User: How can a small protein grip a site that combines an exposed strand edge, greasy helix surfaces and polar loops? The target is competence protein ComA from Yersiniaceae, possibly just one domain, and the starting design is a 75-residue minibinder.

Target: MDKKLQQSAERLGKELKKRSMRVTFAESCTAGLAAMAVASAKSSGEFFSRSYITYTYDAKREVLGVSNSALETYTAVSEPVAREMAEGALRVSGEEVAVAITGYAGPDGGPDGTPAGTVWFGWAFADGLTIAEVEHFPGECEEVMLAAADYALTRLTTLVQQKPA

Starting design: MEQEIIIIGDNGVLILTFFNDDGKKKAEVTFIPKDKDDEDPVFKKTFDYDDDFSELLKIFLKYLKKFFKDFYKFY

The predicted pose of the binder on its target:
Amino acid sequence: MDKKLQQSAERLGKELKKRSMRVTFAESCTAGLAAMAVASAKSSGEFFSRSYITYTYDAKREVLGVSNSALETYTAVSEPVAREMAEGALRVSGEEVAVAITGYAGPDGGPDGTPAGTVWFGWAFADGLTIAEVEHFPGECEEVMLAAADYALTRLTTLVQQKPA
Amino acid sequence: MEQEIIIIGDNGVLILTFFNDDGKKKAEVTFIPKDKDDEDPVFKKTFDYDDDFSELLKIFLKYLKKFFKDFYKFY
């Protein structure tokens, strides 16, 4: 699993460098694992500087500007919050793309009955595009964390490849 | 060139910084407690990881668990 994540980060880094794009992260359930994988990639200083791990509501509001209404209406593991996290990280960092990851890695799911393994993602681009997706990962907490981080990077690589080089 | 991962939690801020020192790749863990009334010292420790991602992952998880036992609660 850690070799797969490392390889996904290397592939992403190559595509980002081709396009002179820089990435930042707004992570919650993955606790900075996606950012760490990217930071360990070859020549990562060319495309990665910092990320923001905001696992509390206060951190999401104060660091990323996630709205009270989104958090109160939809809870943190939701499409609106994932979108706002990605857009917030993009705004705060000034980078070309931001990735948001918020979910229930386990062992418990959400208080509303949402199962453990449910993870919302957001990808926000400087051109104004934001894409959000939900995925459901099996396994224990660490397996969910690694799978979610890998999905975030793999999906971003695909999205970046659709941009002009 | 210095890179950082910044983790903001209820009890403080954990910063993982990556840098080169005399050709060796190093990671530094810094923890800044939220409670300053007793002037608790900032925790800081530096590690060699020598481009070994598995070693970096071990360091990362160790200090994440040390300072944020509830980080598995995902909001």
């Amino acid at each position: 699993m850690d070799k797969k994540l490392q390889q996904s980060a290397e592939r992403l880094g190559k595509e980002l460098k081709k396009r002179s794009m820089r990435v930042t992260f707004a992570e919650s359930c993955t606790a900075g694992l996606a950012a760490m994988a990217v930071a360990s990639a070859k020549s990562s200083g060319e495309f990665f500087s910092r990320s923001y791990i905001t696992y509390t509501y206060d951190a999401k509001r104060e660091v990323l500007g996630v709205s009270n209404s989104a958090l109160e209406t939809y809870t943190a593991v939701s499409e609106p919050v994932a979108r706002e996290m990605a857009e917030g990280a993009l705004r705060v960092s000034g980078e070309e793309v931001a990735v948001a990851i918020t979910g229930y890695a386990g062992p418990d799911g959400g208080p509303d009955g949402t199962p453990a393994g449910t993870v919302w993602f957001g990808w926000a681009f400087a051109d104004g595009l934001t894409i959000a997706e939900v995925e459901h990962f099996p396994g224990e907490c660490e397996e969910v964390m690694l799978a979610a981080a890998d999905y975030a990077l793999t999906r971003l690589t695909t999205l970046v490849q659709q941009k002009p080089a | 060139m210095e890179q950082e991962i910044i983790i903001i939690g209820d009890n403080g801020v954990l910063i993982l910084t990556f840098f080169n020192d005399d050709g060796k790749k190093k990671a530094e863990v810094t923890f800044i407690p939220k409670d300053k009334d007793d002037e608790d010292p900032v925790f800081k420790k530096t590690f060699d990881y020598d481009d070994d991602f598995s070693e970096l992952l071990k360091i990362f998880l160790k200090y994440l668990k040390k300072f944020f036992k509830d980080f598995y609660k995902f909001y």

Model: It has to satisfy backbone hydrogen bonds while fitting side chains to the surrounding surface. All structures and binding changes here are computed, not measured. Mutated residues belong to the binder, and their contact partners to the target. Each design is compared with the template, the best design so far.

User: I5, in the binder's first strand, rests against target A35, M36 and I53, while loop residue F68 touches Y55. Does I5S/F68L make a better binder?

Model: No, it is predicted to be poorer, with no reliable binding geometry. Serine probably covers that greasy patch badly, though losing the aromatic ring at 68 may also matter.

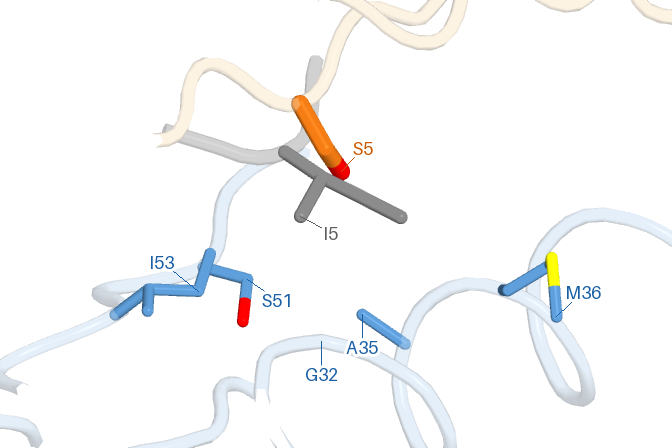
I5S near target A35, M36 and I53, with the old side chain gray, the new one orange and target residues blue. Each close-up shows one of several predicted models, with close polar atoms joined by dashes; the discussion ignores those that don't recur across predictions.

User: Binder M1 touches target G45, I7 touches I53, and E4 pairs with the backbone of S49 and S51 while forming a salt bridge to R50. Is M1V/E4V/I7N favourable or unfavourable?

Model: Unfavourable for predicted binding, and the pose is uncertain. Valine cannot form the salt bridge and asparagine puts polarity beside an isoleucine; either could contribute.

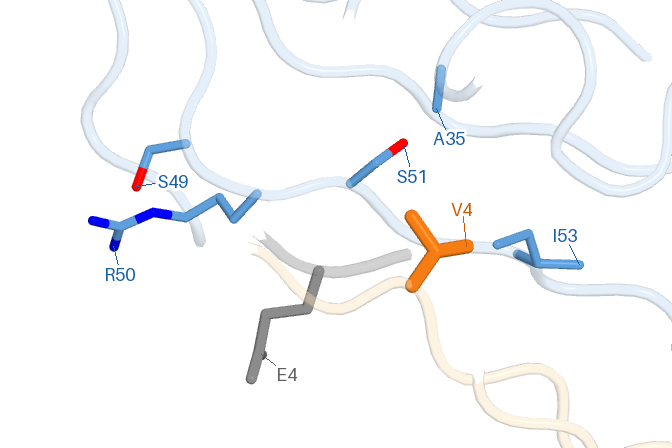
E4V beside target S49, R50 and S51.

User: Binder helix residue L56 contacts target M36. In the tail, Y72 meets C141, and F74 grazes S28, C29 and G103. Which way does binding move with L56V/Y72M/F74M?

Model: Sharply upward in the prediction, making this the template. V56 only brushes M36, but M72 reaches both C141 and M145, and M74 settles against S28, A31 and Y55. Flexible methionines may fit this surface well, although no single mutation can take the credit.

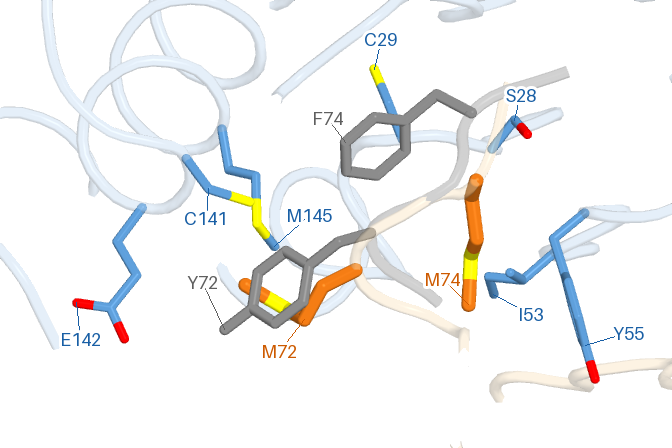
F74M and Y72M near target S28, Y55, C141 and M145.

User: In the binder's first strand, Q3 hydrogen-bonds to target S44 and the F48 backbone, while G9 skims Y55. Is Q3N/G9D tolerated without losing affinity?

Model: No, predicted affinity falls steeply, and no dependable pose emerges. Asparagine may be too short for glutamine's partners, or aspartate may crowd the space glycine leaves.

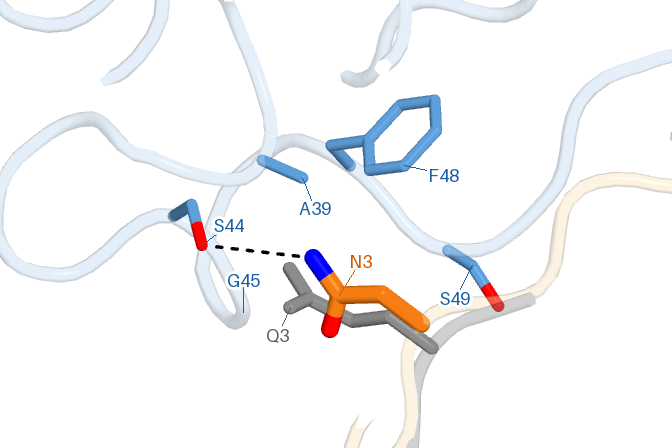
Q3N near target S44, F48 and S49.

User: Binder loop residue D10 lightly touches target Y55 and T56, and F68 leans on Y55. Where does affinity go with D10N/F68P?

Model: Far downward, by prediction, with the complex poorly defined. Proline removes the ring and constrains the backbone, making it the likelier cause, but D10N is not tested alone.

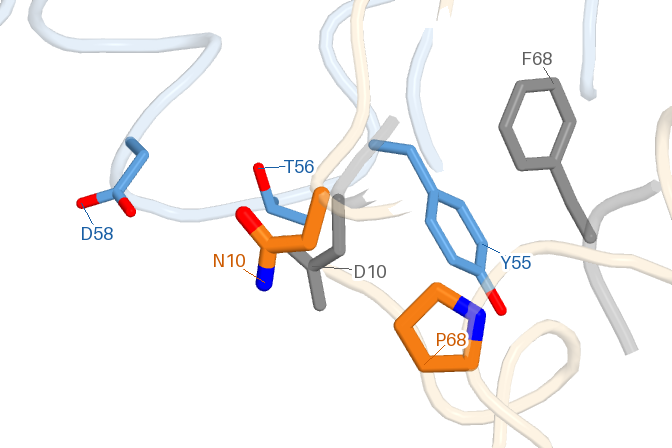
D10N and F68P near target Y55, T56 and D58.

User: Binder E2 just reaches target S49, beside Q3 and its bonds to S44 and F48. Is E2L/Q3K a better binder?

Model: No, it is predicted to be much poorer and lacks a trustworthy pose. Lysine may fail to reproduce glutamine's hydrogen bonds, though the leucine could also be responsible.

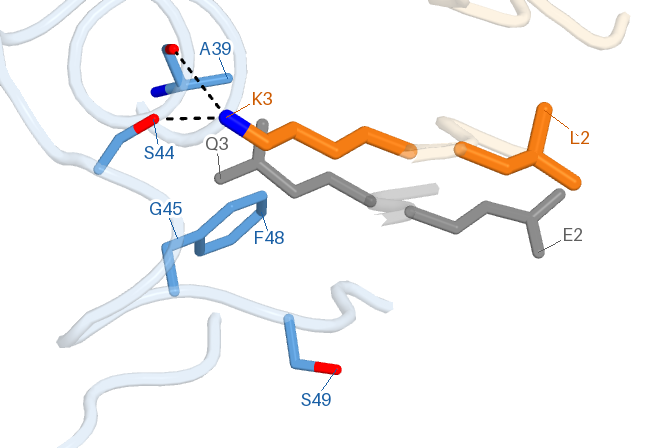
Q3K and E2L near target S44, F48 and S49.

User: Binder E4 bridges to target R50, and L16, in the second strand, grazes M36. Is E4D/L16Q favourable?

Model: It is computed to be strongly unfavourable, with no convincing placement. Aspartate keeps the charge but has less reach, while glutamine may disturb the binder's own hydrophobic packing.

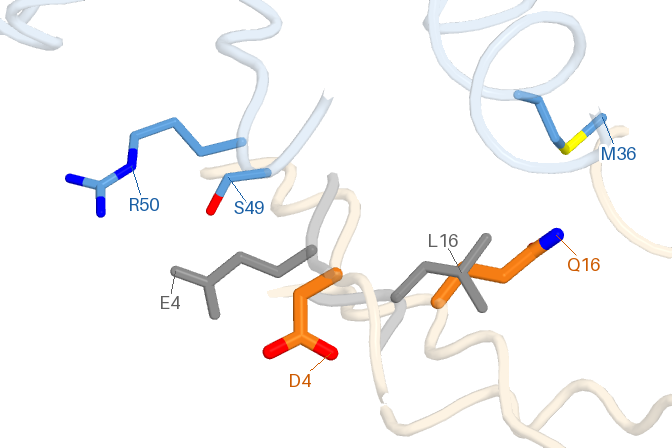
E4D and L16Q near target M36, S49 and R50.

User: Binder loop residue E39 has no lasting target contact. Terminal Y75 hydrogen-bonds through its backbone to S28, K60 and T102, and touches A76, V77 and Y104. Which way does binding move with E39K/Y75H?

Model: Predicted binding stays about flat, so the template stands. K39 also lacks a steady partner. H75 keeps S28, A76 and Y104 and adds a backbone bond to C29, which may offset the lost contacts.

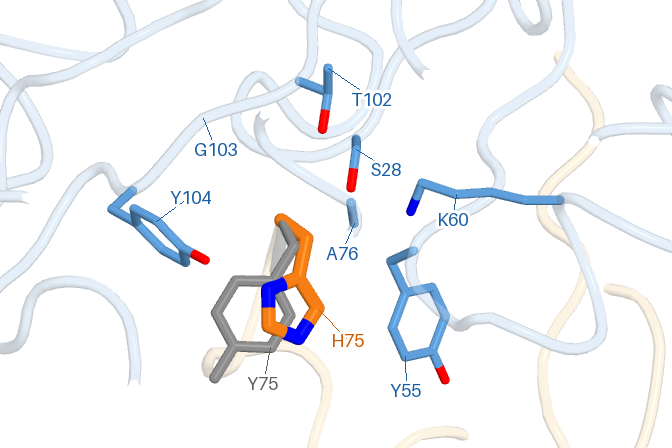
Y75H among target S28, K60, A76, T102 and Y104.

User: Binder loop residue F53 lies against target M36, A39 and S40, and E4 still pairs with R50. Is E4D/F53R tolerated?

Model: No, the model predicts a large affinity loss and cannot place the binder reliably. This second setback with E4D suggests glutamate's length matters, but arginine on a largely nonpolar patch could also explain it.

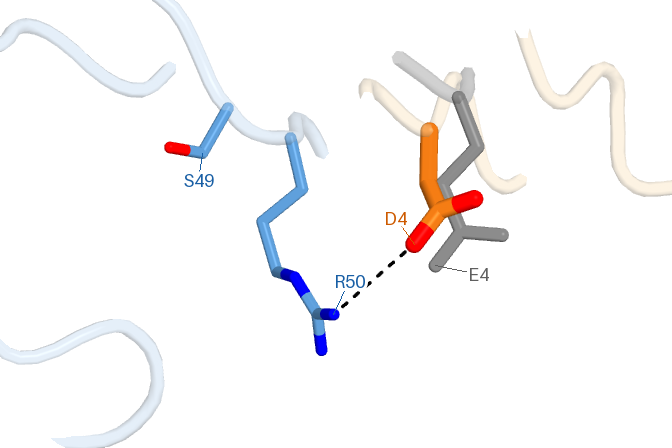
E4D beside target S49 and R50.

User: L57 and F60, on the binder's helix, both contact target M36. Where does affinity go with L57M/F60Y?

Model: Upward in the model, and this becomes the template. Both retain M36; M57 also reaches target M1, and Y60 hydrogen-bonds to the A31 backbone. Either addition might help, and their effects cannot be separated here.

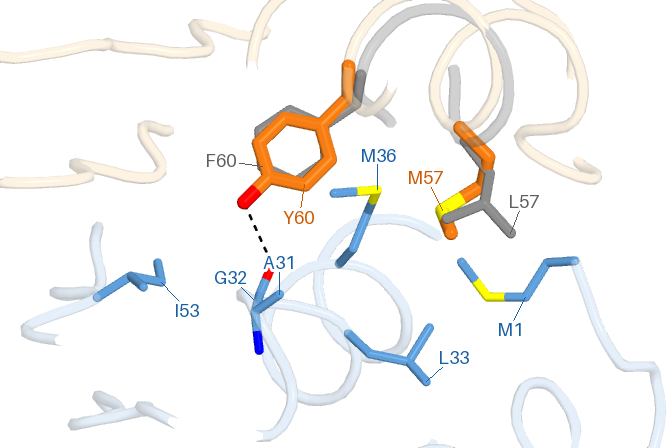
L57M and F60Y near target M1, A31 and M36.

User: Binder Q3 bonds to target S44 and F48. I8 pairs with the I53 backbone and touches A59 and V63. Is Q3R/I8Y a better binder?

Model: Yes, it is predicted to be better, so both mutations carry forward. R3 hydrogen-bonds to S44 and the A39 backbone while lying along G45 and F48. Y8 keeps the strand pairing and V63 and adds Y52. Arginine's long reach and branched hydrogen-bond donors may offer what asparagine and lysine cannot, though the new aromatic contact could explain the gain.

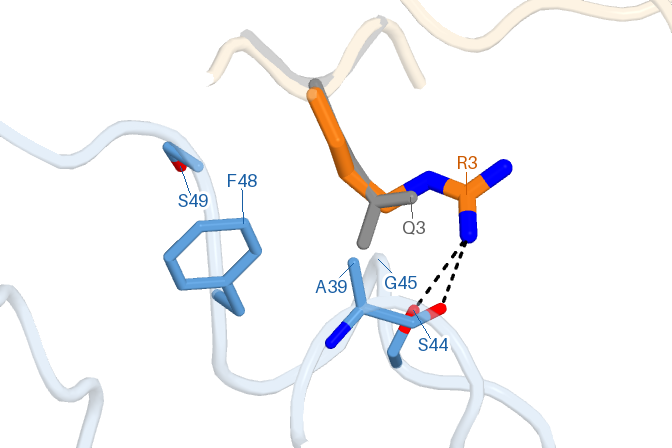
Q3R near target A39, S44, G45 and F48.

User: Binder Y60 bonds to target A31 and touches M36, while M74 meets S28, A31 and Y55. Is Y60S/M74F favourable?

Model: Favourable, according to the prediction, and it becomes the template. S60 keeps only M36, and F74 only Y55. Elsewhere, binder Y8 gains a backbone bond to target Y55 and contact with A59, and binder D52 reaches S40. Less bulk at 60 may let the binder settle differently.

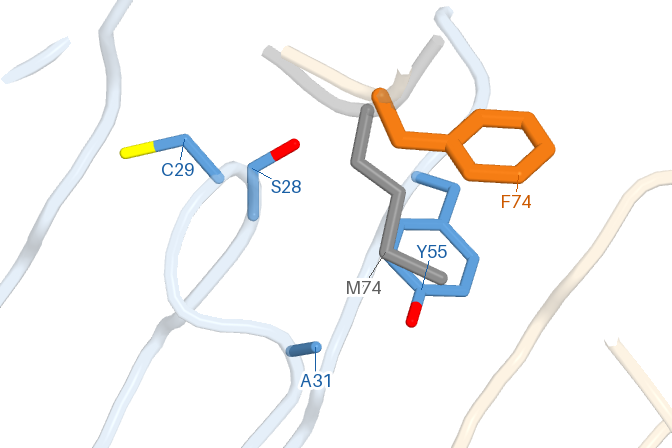
M74F near target S28, A31 and Y55.

User: Binder F53 now contacts target K3 and Q6, with a backbone hydrogen bond to Q6, and S60 touches M36. Which way does binding move with F53I/S60Y?

Model: Steeply downward, as modelled. I53 of the binder shifts to target M1 and S40. Y60 regains its A31 bond, but binder Y8 loses A59 and D52 loses S40. That bond apparently does not ensure a better fit, though either mutation could be responsible.

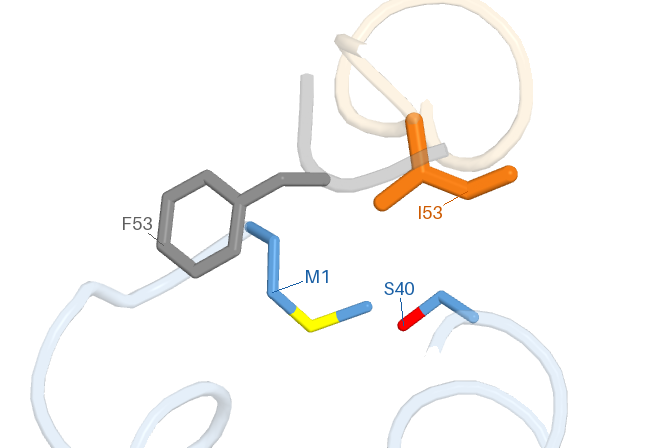
F53I near target M1 and S40, with the old binder laid onto the new pose.

User: Binder K44, in the fourth strand, has no stable partner, while M72 nestles against target C141, E142 and M145. Is K44E/M72S tolerated?

Model: No, much predicted affinity is lost. Neither new residue holds a target contact, and binder Y75 loses A76. Serine is probably too small and polar to anchor the tail, although an indirect effect of K44E remains possible.

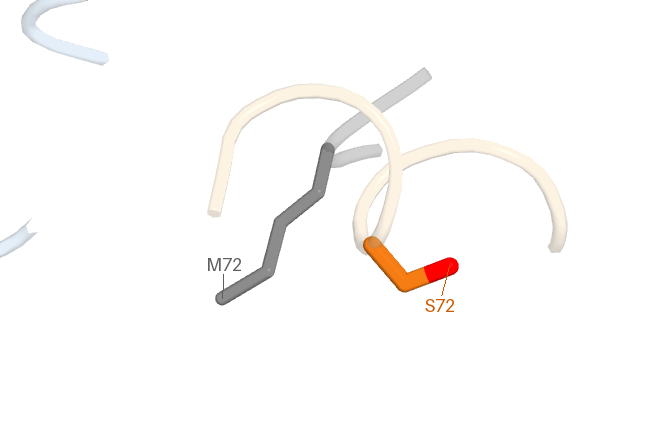
M72S, with the old binder laid onto the new pose and no target residue close enough to draw.

User: Binder R3 bonds to target A39 and S44. I6 touches R50 and pairs with the backbone of S51 and I53. Where does affinity go with R3D/I6T?

Model: Far downward in the prediction, leaving no credible pose. Aspartate lacks arginine's reach and cannot normally donate to a backbone carbonyl. Threonine suits strands but offers less hydrophobic surface, so both may contribute.

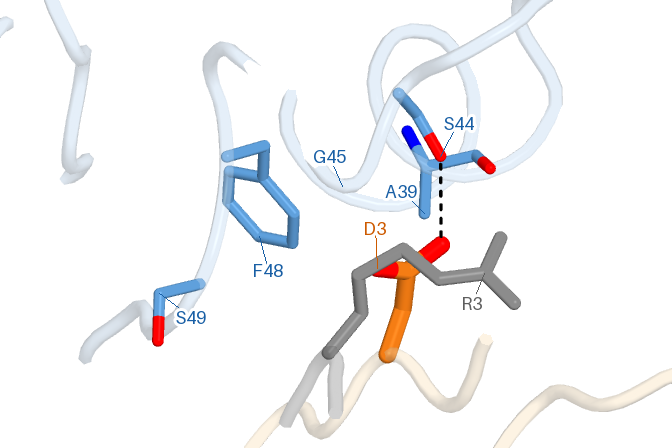
R3D near target A39, S44 and F48.

User: Binder Y8 touches target Y52, A59 and V63 and pairs with I53 and Y55; F53 meets K3 and Q6. Is Y8I/F53I a better binder?

Model: No, it is expected to be far poorer. I8 loses Y52 and the Y55 backbone bond, while the isoleucine at 53 touches target M1, Q6 and S40. The ring at 8 may help secure the strand, but this design cannot isolate that.

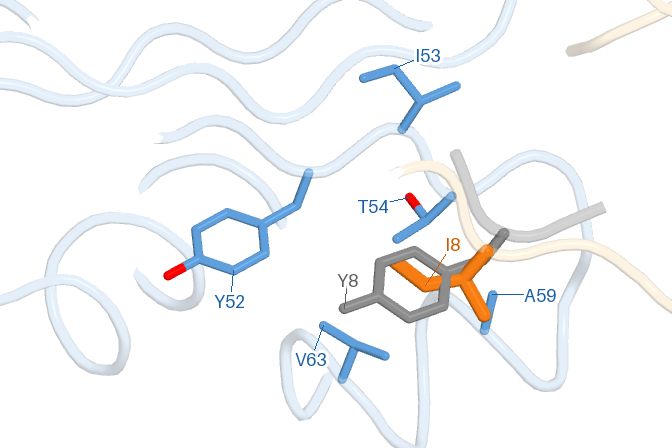
Y8I near target Y52, I53, A59 and V63.

User: With binder F53 against target K3 and Q6, and Y75 bonded to S28, K60 and T102, is F53I/Y75H favourable?

Model: Neither favourable nor unfavourable; the prediction is roughly neutral and the template stays. The isoleucine makes a backbone bond to S40, and H75 keeps S28, T102 and Y104. Since Y75H also appears in the earlier neutral design, F53I seems tolerable, pointing to S60Y and Y8I as the likelier causes of those losses.

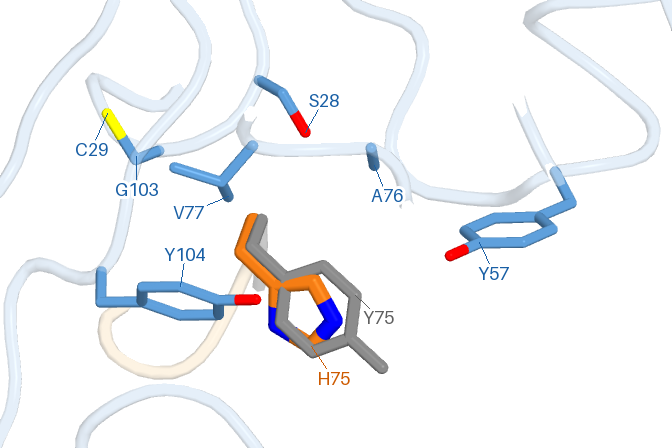
Y75H among target S28, A76, V77 and Y104.

User: Binder S60 contacts target M36, and F74 contacts Y55. Which way does binding move with S60H/F74M?

Model: Strongly downward, the model predicts. H60 bonds to the A31 backbone and M74 regains S28 and A31, yet binder Y8 loses A59 and its Y55 bond. As with tyrosine, a ring at 60 may hinder the strand's seating, although methionine at 74 could contribute.

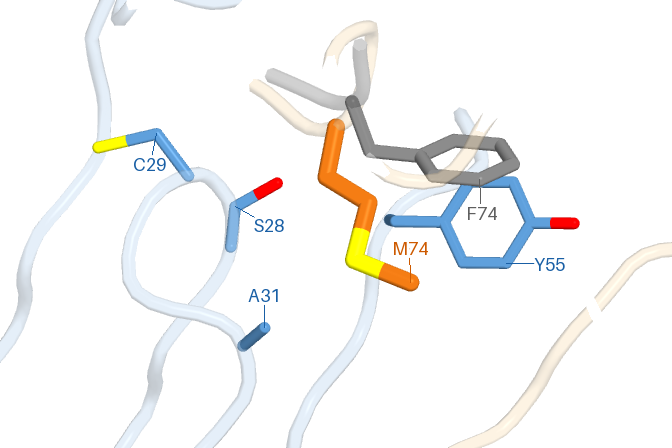
F74M near target S28, A31 and Y55.

User: Which design is best overall, and what does this target want?

Model: The best carries Q3R/I8Y/L56V/L57M/F60S/Y72M, with position 74 back to phenylalanine. It has a confidently modelled interface and is predicted to bind far better than the start.

Final design: MEREIIIYGDNGVLILTFFNDDGKKKAEVTFIPKDKDDEDPVFKKTFDYDDDFSEVMKISLKYLKKFFKDFMKFY

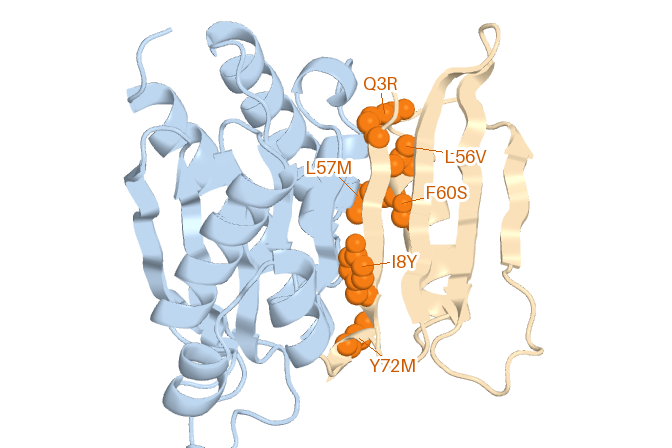
The final complex, with the target pale blue, the binder pale orange and side chains that differ from the start as orange spheres.

The predictions favor a binder strand paired along target S49 to Y55. It carries arginine at 3 for A39 and S44, glutamate at 4 for R50, isoleucines at 5 to 7, and tyrosine at 8 against Y52, A59 and V63.

On the binder's helix, they favor valine at 56 by target A39, methionine at 57 over M36, and a small serine at 60. In the tail, they favor methionine at 72 against C141 and M145, and phenylalanine at 74 against Y55. Position 75 seems to accept tyrosine or histidine, and 53 phenylalanine or isoleucine.

Because the mutations come in groups, these assignments are inferences. The predictions argue against shortening binder residues 3 and 4, making 5 to 7 polar, replacing F68, shrinking 72 to serine, or restoring a ring at 60 just to gain a hydrogen bond.